The target is a YheE family protein from Bacillales: MLQHFKFKPMFENDQLPGWDISFFYKNERIAGEYHPDGSIVWKSKTPQDEETIKTMIHELMLYHVYD

The starting binder is a nanobody: QVQLVESGGGLVQAGGSLRLSCAASGRIDSSYAMGWFRQAQGKEREFVATIGGSLKLPYYTNSVKGRFTISRDDATNTVYLQMNSLKPEDTAIYYCAALSVYIPGRLSDEKLYQYWGQGTQVTVSS

Computed backbone of the complex, before any changes:
Amino acid sequence: MLQHFKFKPMFENDQLPGWDISFFYKNERIAGEYHPDGSIVWKSKTPQDEETIKTMIHELMLYHVYD
Amino acid sequence: QVQLVESGGGLVQAGGSLRLSCAASGRIDSSYAMGWFRQAQGKEREFVATIGGSLKLPYYTNSVKGRFTISRDDATNTVYLQMNSLKPEDTAIYYCAALSVYIPGRLSDEKLYQYWGQGTQVTVSS
Repeated sequence: MLQHFKFKPMFENDQLPGWDISFFYKNERIAGEYHPDGSIVWKSKTPQDEETIKTMIHELMLYHVYD
Repeated sequence: QVQLVESGGGLVQAGGSLRLSCAASGRIDSSYAMGWFRQAQGKEREFVATIGGSLKLPYYTNSVKGRFTISRDDATNTVYLQMNSLKPEDTAIYYCAALSVYIPGRLSDEKLYQYWGQGTQVTVSS
């Protein structure tokens, strides 16, 4: 499970979307960038279970960002 | 081939409850959010509720919060809508729908939902 999921805009101007994200997974802090096209660029090591984690992140972003 | 099959609709008195089910074919997996829209006679179809596949985060339209509960069972690939405290204004055809979480957009925007069921009638008498 993703714990302590956080996101914030990368840019002052909210017309230029893109988000810094971070969370804990299996006791490891993971950080990355969520881009407007749905792509994710990792700032940390690429997590194990990358595709499962990406699906969870997409779900969180749908709920929190595009509403 | 994707199919969504609703069941559980019917006639109920105001204040009563119904539970809708939507069984999805195997192609619908945790990368899809699943939810419900409804259409009353003479009105546009409107969003009711959606639940995610992986984290199972629910999202509700305001008029049903506290009365409706959406849930999802991965073992049977089925989504449920428990409707309590029903009102005559809840009368509508309820449609199950599925949305890839990879498509950016609002959960309430029906144009983003890729797969739809045939609908089940819910009628709430006064």

Residues are numbered sequentially along each chain, not by an antibody scheme. The site of interest lies mostly on the target's C-terminal helical stretch, from Thr52 to Tyr66, together with Asp67, Met1 and a strand-and-loop patch from Tyr34 to Gly38.

Every structure here, and every verdict on whether binding rises, falls or holds, is computed rather than measured. Each trial makes substitutions in the template, the best binder so far. At first that is the starting nanobody, which has no reliable placement on the target.

## Trial 1, in CDR2

Suppose we swap in G53S/Y59E. Would that be an upgrade for binding? No, a predicted downgrade. A flexible glycine gains a hydroxyl and an aromatic ring gives way to an acid, but neither binder docks convincingly, so contacts cannot tell us why.

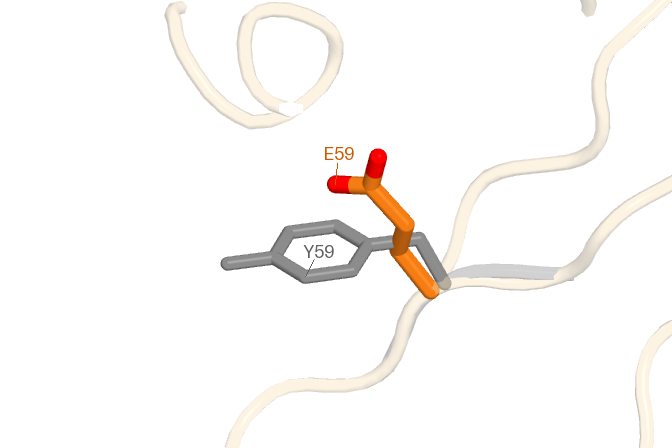
Y59E, with the old binder laid onto the new pose, shows the old side chain in gray and the new in orange; target residues, blue in close-ups, are too distant to draw. In every panel, a dashed line is a polar contact in that particular model; the description keeps to bonds found in a majority of the models.

## Trial 2, in CDR2 and CDR3

Does the S54A/L107Q variant gain or lose affinity? Neither; predicted affinity is about the same. One position sheds a hydroxyl and the other turns polar, yet the placement remains uncertain. We keep the template.

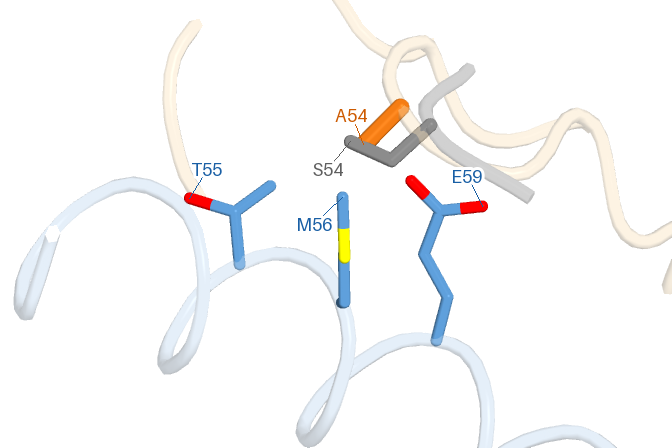
S54A is shown with target Thr55, Met56 and Glu59.

## Trial 3, in CDR3

Is V101Q/G105L harmful or helpful to the complex? Harmful, the prediction says. A compact hydrophobe becomes an amide and a glycine acquires bulk, with no trustworthy interface before or after to explain the drop.

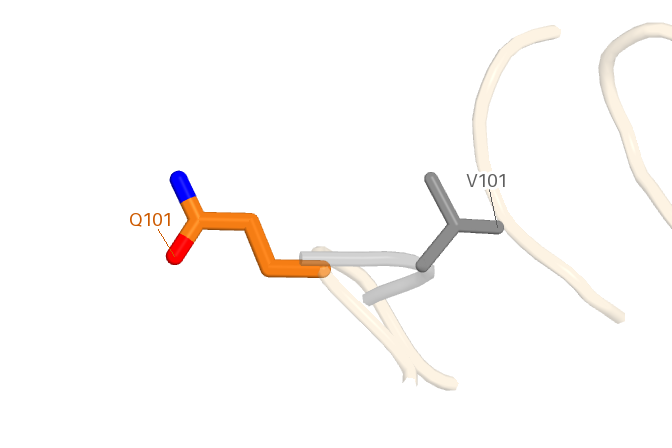
V101Q is shown with the old binder laid onto the new pose and no target residue in range.

## Trial 4, in CDR2 and CDR3

Say we put in L55D/Y102S. Is that an upgrade? No, a computed downgrade. Both substitutions remove surface that could be buried against a partner, but with the docking still unsettled, that is only a guess at the cause.

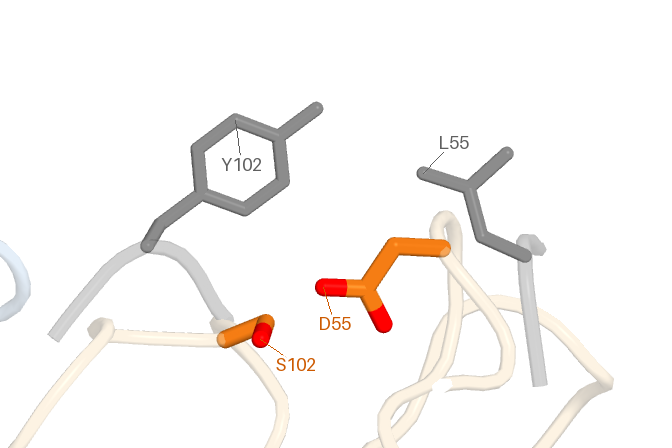
L55D and Y102S are shown with the old binder laid onto the new pose and no target residue in range.

## Trial 5, in CDR2 and CDR3

Tell me whether G52D/L57F/P104S gains or loses affinity. It loses predicted affinity. CDR2 takes on a charge and a ring while CDR3 gives up a rigid proline. Again there are no dependable contacts to interpret.

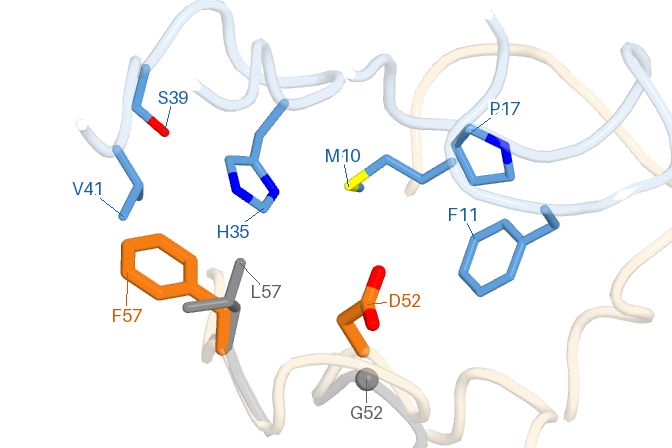
L57F and G52D, with the old binder laid onto the new pose, appear with target Met10, Phe11, Pro17, His35, Ser39 and Val41.

## Trial 6, in CDR2 and CDR3

Is G52S/S54L/L99R harmful or helpful? Helpful, by a large predicted margin, and this variant becomes the template.

A defined pose now emerges. Binder Ser52 lies against target Glu59 and Tyr63, hydrogen bonding to the first and, through its backbone, to the second. Binder Leu54 covers target Thr55 and makes a backbone hydrogen bond to Glu59, while binder Arg99 rests on target Leu62.

The chemistry is sensible: a small hydroxyl suits a carboxylate, and arginine's long stem can lie along a leucine. Since the three substitutions arrive together, none can take the credit alone.

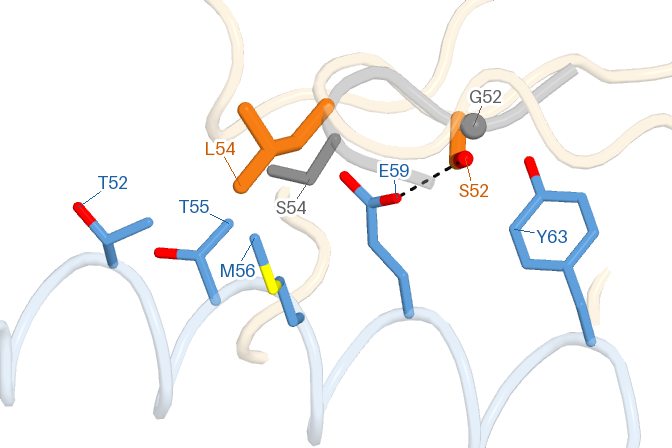
S54L and G52S are shown with target Thr52, Thr55, Met56, Glu59 and Tyr63.

## Trial 7, in CDR2 and CDR3

Suppose we try I51V/V101S/P104F. Would binding be upgraded? No, the model gives a large downgrade.

Binder Val101 fits against target His58, Glu59 and Leu62, which serine only grazes. Phe104 trades proline's contacts with target Asp37 and Gly38 for Tyr34, Pro36 and Leu62, keeping Tyr66. Meanwhile target Tyr63 loses its hydrogen bonds with binder positions 50, 51 and 52. The new aromatic packing seemingly cannot make up for these losses.

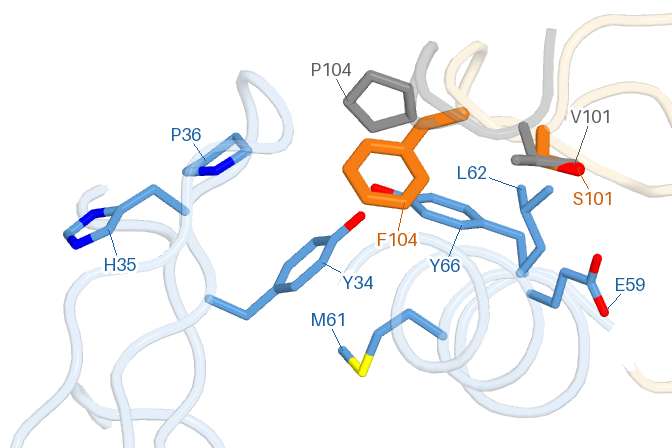
P104F and V101S are shown with target Tyr34, His35, Pro36, Glu59, Met61, Leu62 and Tyr66.

## Trial 8, in CDR3

Does I103W/L107N gain or lose affinity? It loses a great deal of predicted affinity.

Binder position 103 only brushes target Leu62, whether it is isoleucine or tryptophan. Asn107 adds a hydrogen bond to target Asp67 but gives up leucine's packing on Leu62 and Tyr63, and binder Thr50 and Ile51 let go of Tyr63 too. A polar bond at the chain's end is probably poor payment for that hydrophobic cover.

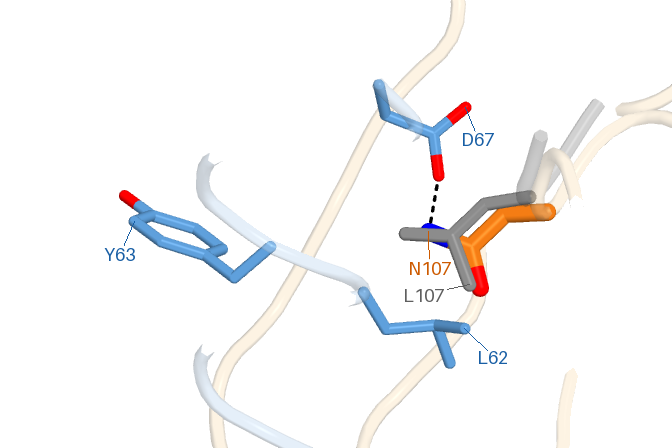
L107N is shown with target Leu62, Tyr63 and Asp67.

## Trial 9, in CDR2 and CDR3

Is L55F/R106N/L107N harmful or helpful? Very harmful, by the calculation.

Binder Phe55 keeps leucine's contacts with target Met56, Glu59 and Leu60 and adds Met1. Asn106 settles against target Asp67, which arginine only skimmed. But Asn107 again leaves target Leu62 and Tyr63, and the hydrogen bonds from binder Thr50, Ile51 and Ser52 to Tyr63 vanish. That recurrence casts suspicion on L107N, though it is never tested alone.

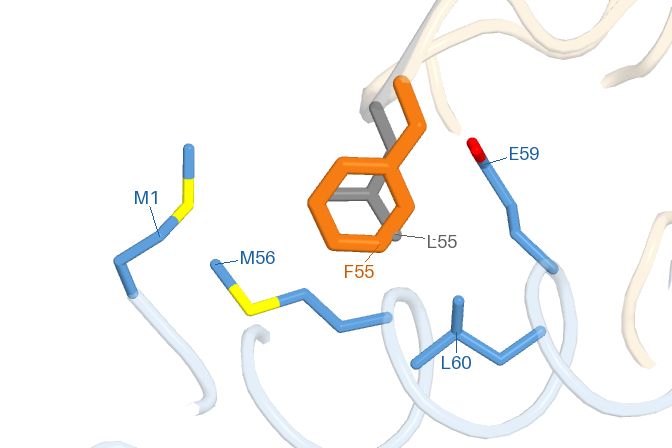
L55F is shown with target Met1, Met56, Glu59 and Leu60.

## Trial 10, in CDR2

Imagine swapping in I51Y/S52G. Is that an upgrade? No, a steep predicted downgrade, and the pose becomes uncertain again.

In the template, both binder residues hydrogen bond to target Tyr63 through their backbones, and Ser52 also bonds to Glu59. Returning to glycine removes the hydroxyl and frees the backbone, while a bulky tyrosine next door may distort it. Either could undo the fit.

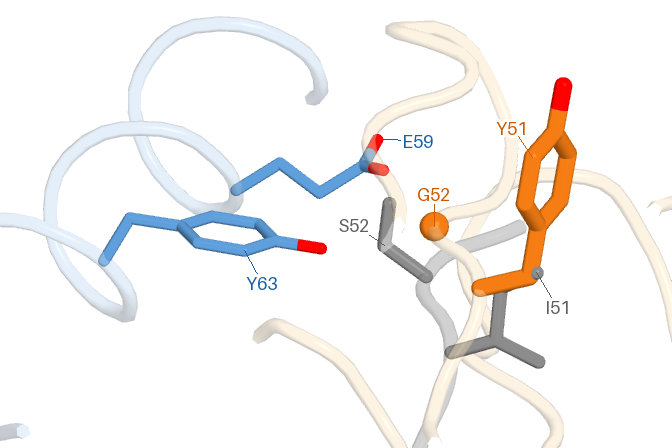
S52G and I51Y are shown with target Glu59 and Tyr63.

## Trial 11, in CDR3

Tell me whether V101M/Y102F gains or loses affinity. It loses heavily in the prediction, conservative as the substitutions look.

Binder Phe102 still lies on target Thr55 and His58 but lacks the hydroxyl for tyrosine's hydrogen bond to Thr55. Met101 loses valine's contact with target His58. Binder Thr50 and Ile51 also release target Tyr63, and a new backbone bond to it from binder Leu57 apparently does not compensate.

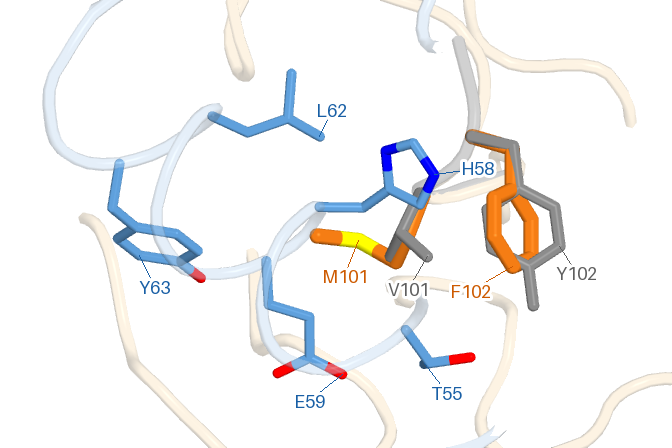
V101M and Y102F are shown with target Thr55, His58, Glu59, Leu62 and Tyr63.

## Trial 12, in CDR2 and CDR3

Would S52Y/L55T/L107F harm or help the complex? It is expected to do substantial harm.

Binder Tyr52 reaches target Leu62 and the backbone of Tyr63 but forfeits serine's hydrogen bond to Glu59. Thr55 in the binder adds a bond to that glutamate while abandoning target Met56 and Leu60. Phe107 keeps leucine's partners. With binder Thr50 and Ile51 detached from target Tyr63 once more, a plausible reading is that the larger side chains disturb CDR2's seating.

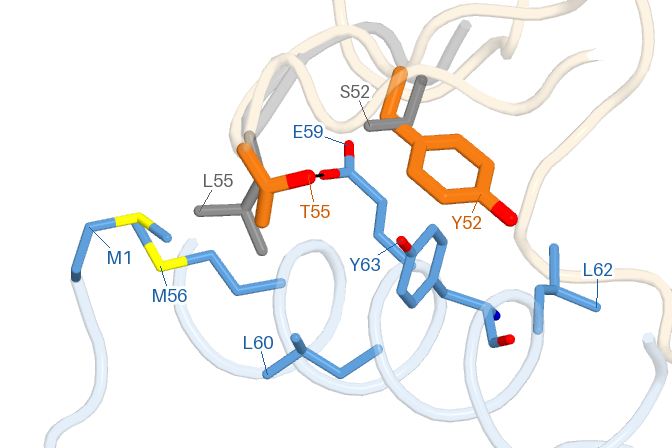
S52Y and L55T are shown with target Met1, Met56, Glu59, Leu60, Leu62 and Tyr63.

## Trial 13, in CDR3

Suppose we introduce R99T/Y102W/G105H. Would that be an upgrade? No, a large computed downgrade, with no credible docking left.

Threonine is much shorter than binder Arg99, which reaches target Leu62. Tryptophan lacks the hydroxyl that binder Tyr102 offers target Thr55, and histidine adds bulk beside target Leu62 and Tyr66. We cannot say which matters most.

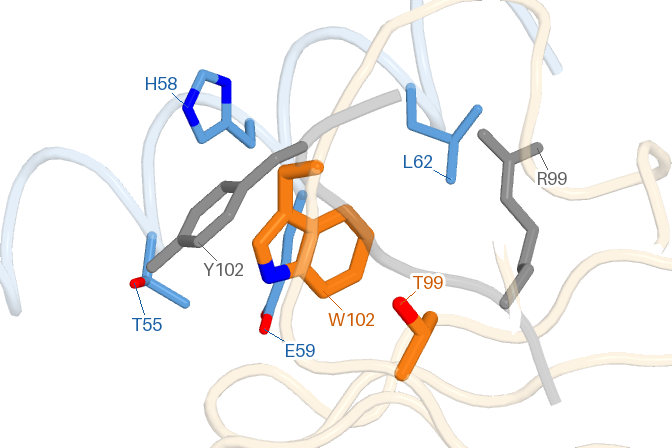
Y102W and R99T are shown with target Thr55, His58, Glu59 and Leu62.

## Trial 14, in CDR2 and CDR3

Does P58T/G105A gain or lose affinity? It gains predicted affinity and becomes the template, carrying G52S/S54L/L99R with it.

The contacts do not explain the gain. Binder position 58 only grazes target Tyr63, and position 105 only grazes target Leu62 and Tyr66, both before and after. Removing a proline and replacing a glycine changes the backbone's freedom, so the loops may simply settle more comfortably.

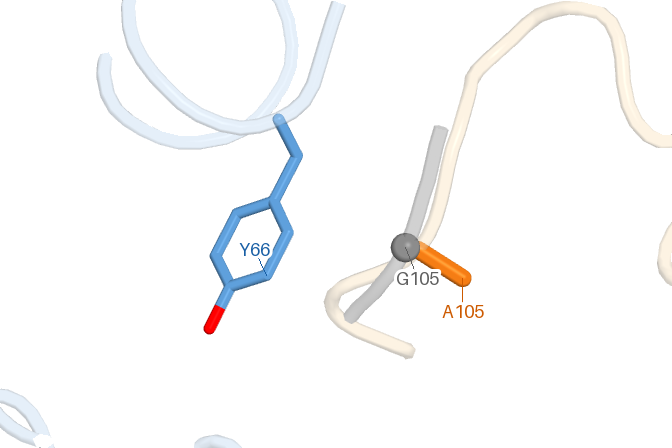
G105A is shown with target Tyr66.

## Trial 15, in CDR2 and CDR3

Is G53P/R99S harmful or helpful? Very harmful in the model, which no longer places the binder with confidence.

Binder Gly53 makes a backbone hydrogen bond to target Glu59, and proline has no amide hydrogen to donate. Serine, meanwhile, is probably too short to replace binder Arg99 against target Leu62. Both shortenings of that arginine coincide with a lost pose, though each comes with other substitutions.

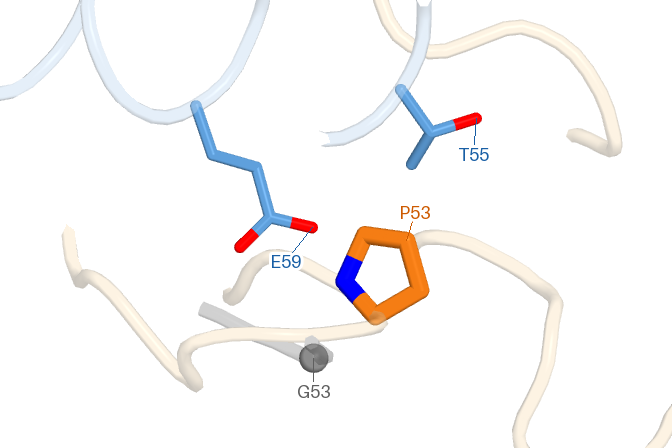
G53P is shown with target Thr55 and Glu59.

## Trial 16, in CDR2 and CDR3

Say we swap in L57E/P104Y. Is binding upgraded? No, it is predicted to slip.

Binder Tyr104 leaves target Asp37 and Gly38 to spread over Trp19, Tyr34, Met61, Leu62 and Tyr66, hydrogen bonding to Tyr66's backbone. Glu57 bonds to target His64 and stays on Tyr63, but loses leucine's packing on Glu59 and Leu60. An acid near target Glu59 may be costly, as may losing proline's rigidity. Touching more of the target does not guarantee a better fit.

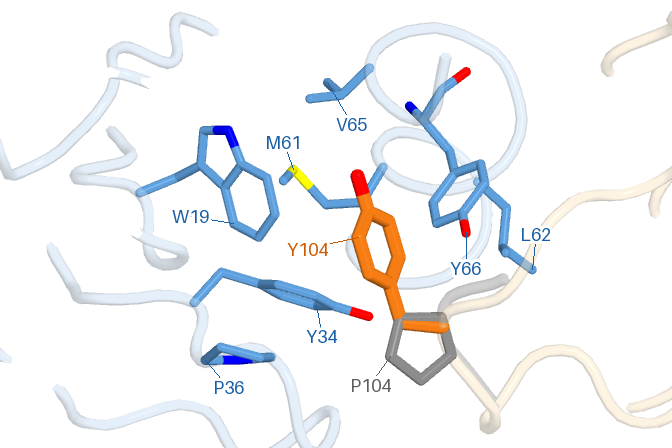
P104Y is shown with target Trp19, Tyr34, Pro36, Met61, Leu62, Val65 and Tyr66.

## Trial 17, in CDR3

Tell me whether V101Y/A105M gains or loses affinity. Its computed affinity falls sharply.

Binder Tyr101 keeps valine's partners, target His58, Glu59 and Leu62, and even adds a hydrogen bond to Glu59. Met105, like alanine, hardly meets target Leu62 and Tyr66. The contacts leave the loss unexplained, although two larger side chains could strain the loop.

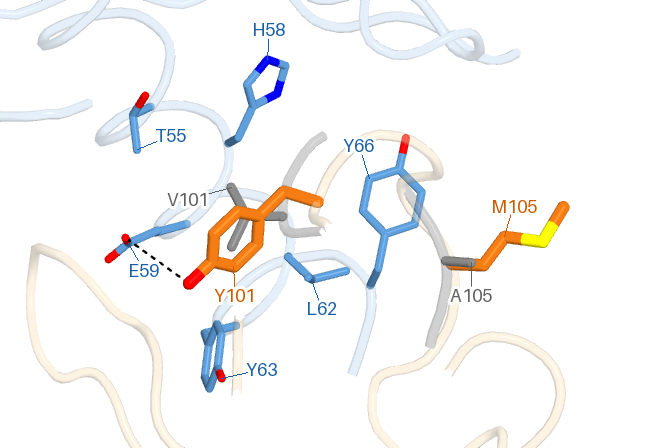
V101Y and A105M are shown with target Thr55, His58, Glu59, Leu62, Tyr63 and Tyr66.

## Trial 18, in CDR2 and CDR3

Does L55I/L107F harm or help the complex? It harms it, by prediction.

Binder Ile55 retains leucine's contacts and adds target Met1. Phe107 stays on target Leu62 and Tyr63 and extends to Asp67, which picks up binder Arg106 but loses binder Tyr59. Those shifts offer no clear cause; leucine's shape may just fit better at one position or both.

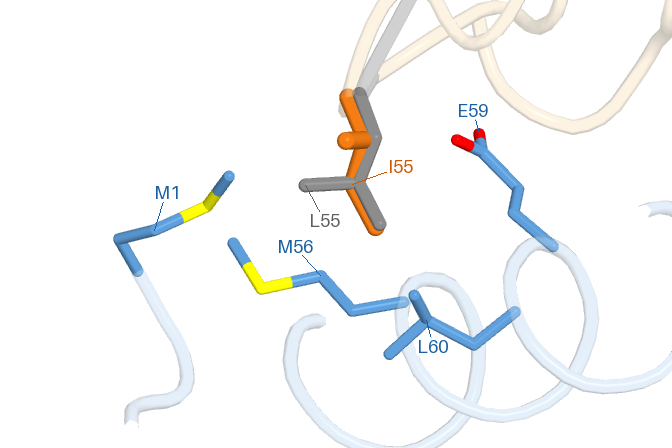
L55I is shown with target Met1, Met56, Glu59 and Leu60.

## Trial 19, in CDR3

Suppose we put in R99W/A105L. Would that be an upgrade? No, a large predicted downgrade.

Binder Trp99 rests on target Leu62 as arginine does, but binder Val101 loses its hold there. Leu105 merely brushes Leu62 and drops alanine's slight contact with target Tyr66. Crowding around Leu62 is a reasonable inference, from either substitution or both.

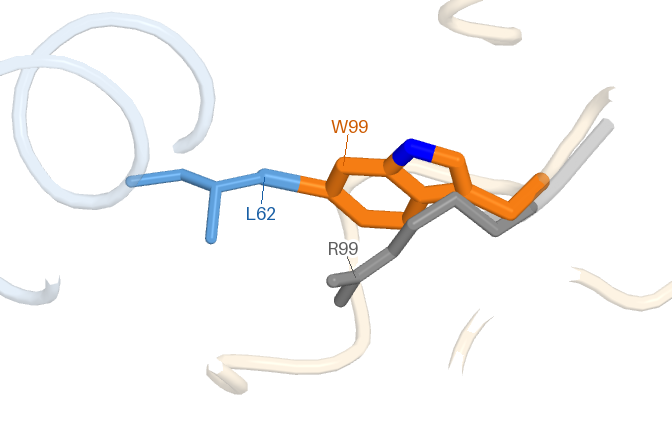
R99W is shown with target Leu62.

## What the target asks of a binder

The best design comes from trial 14 and carries G52S/S54L/P58T/L99R/G105A: QVQLVESGGGLVQAGGSLRLSCAASGRIDSSYAMGWFRQAQGKEREFVATISGLLKLTYYTNSVKGRFTISRDDATNTVYLQMNSLKPEDTAIYYCAARSVYIPARLSDEKLYQYWGQGTQVTVSS

Its predicted binding is far better than that of the starting nanobody, though the modelled interface is only moderately confident.

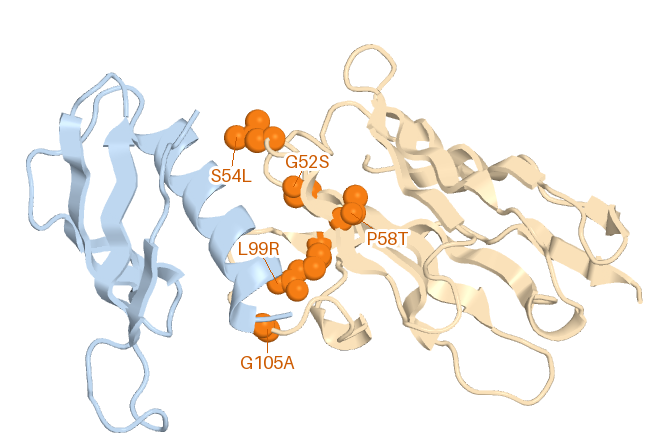
The final complex shows the target in pale blue, the binder in pale orange and the side chains that differ from the start as orange spheres.

The predictions favor a CDR2 that hydrogen bonds to target Glu59 and Tyr63. Binder Thr50, Ile51 and Ser52 hold Tyr63, while Ser52 and the backbones of Gly53, Leu54 and Leu55 hold Glu59. That suggests a small hydroxyl at binder position 52 and glycine at 53. Around these bonds, leucines at binder positions 54, 55 and 57 cover the helix from target Thr55 to Tyr63, and binder Tyr59 lies on Tyr63 and Asp67.

In CDR3, they favor surrounding target Leu62 with a long arginine at 99, a compact valine at 101 and a leucine at 107. Binder Tyr102 supplies a ring for target His58 and a hydroxyl for Thr55, while binder Pro104 sits against target Asp37, Gly38 and Tyr66. Binder position 105 seems best kept small.

The predictions discourage trading hydrophobic packing for an extra polar bond, adding bulk to CDR3 and, above all, loosening the hold on target Tyr63, which accompanies many of the largest losses. Because every trial combines substitutions, these preferences remain inferences about individual positions.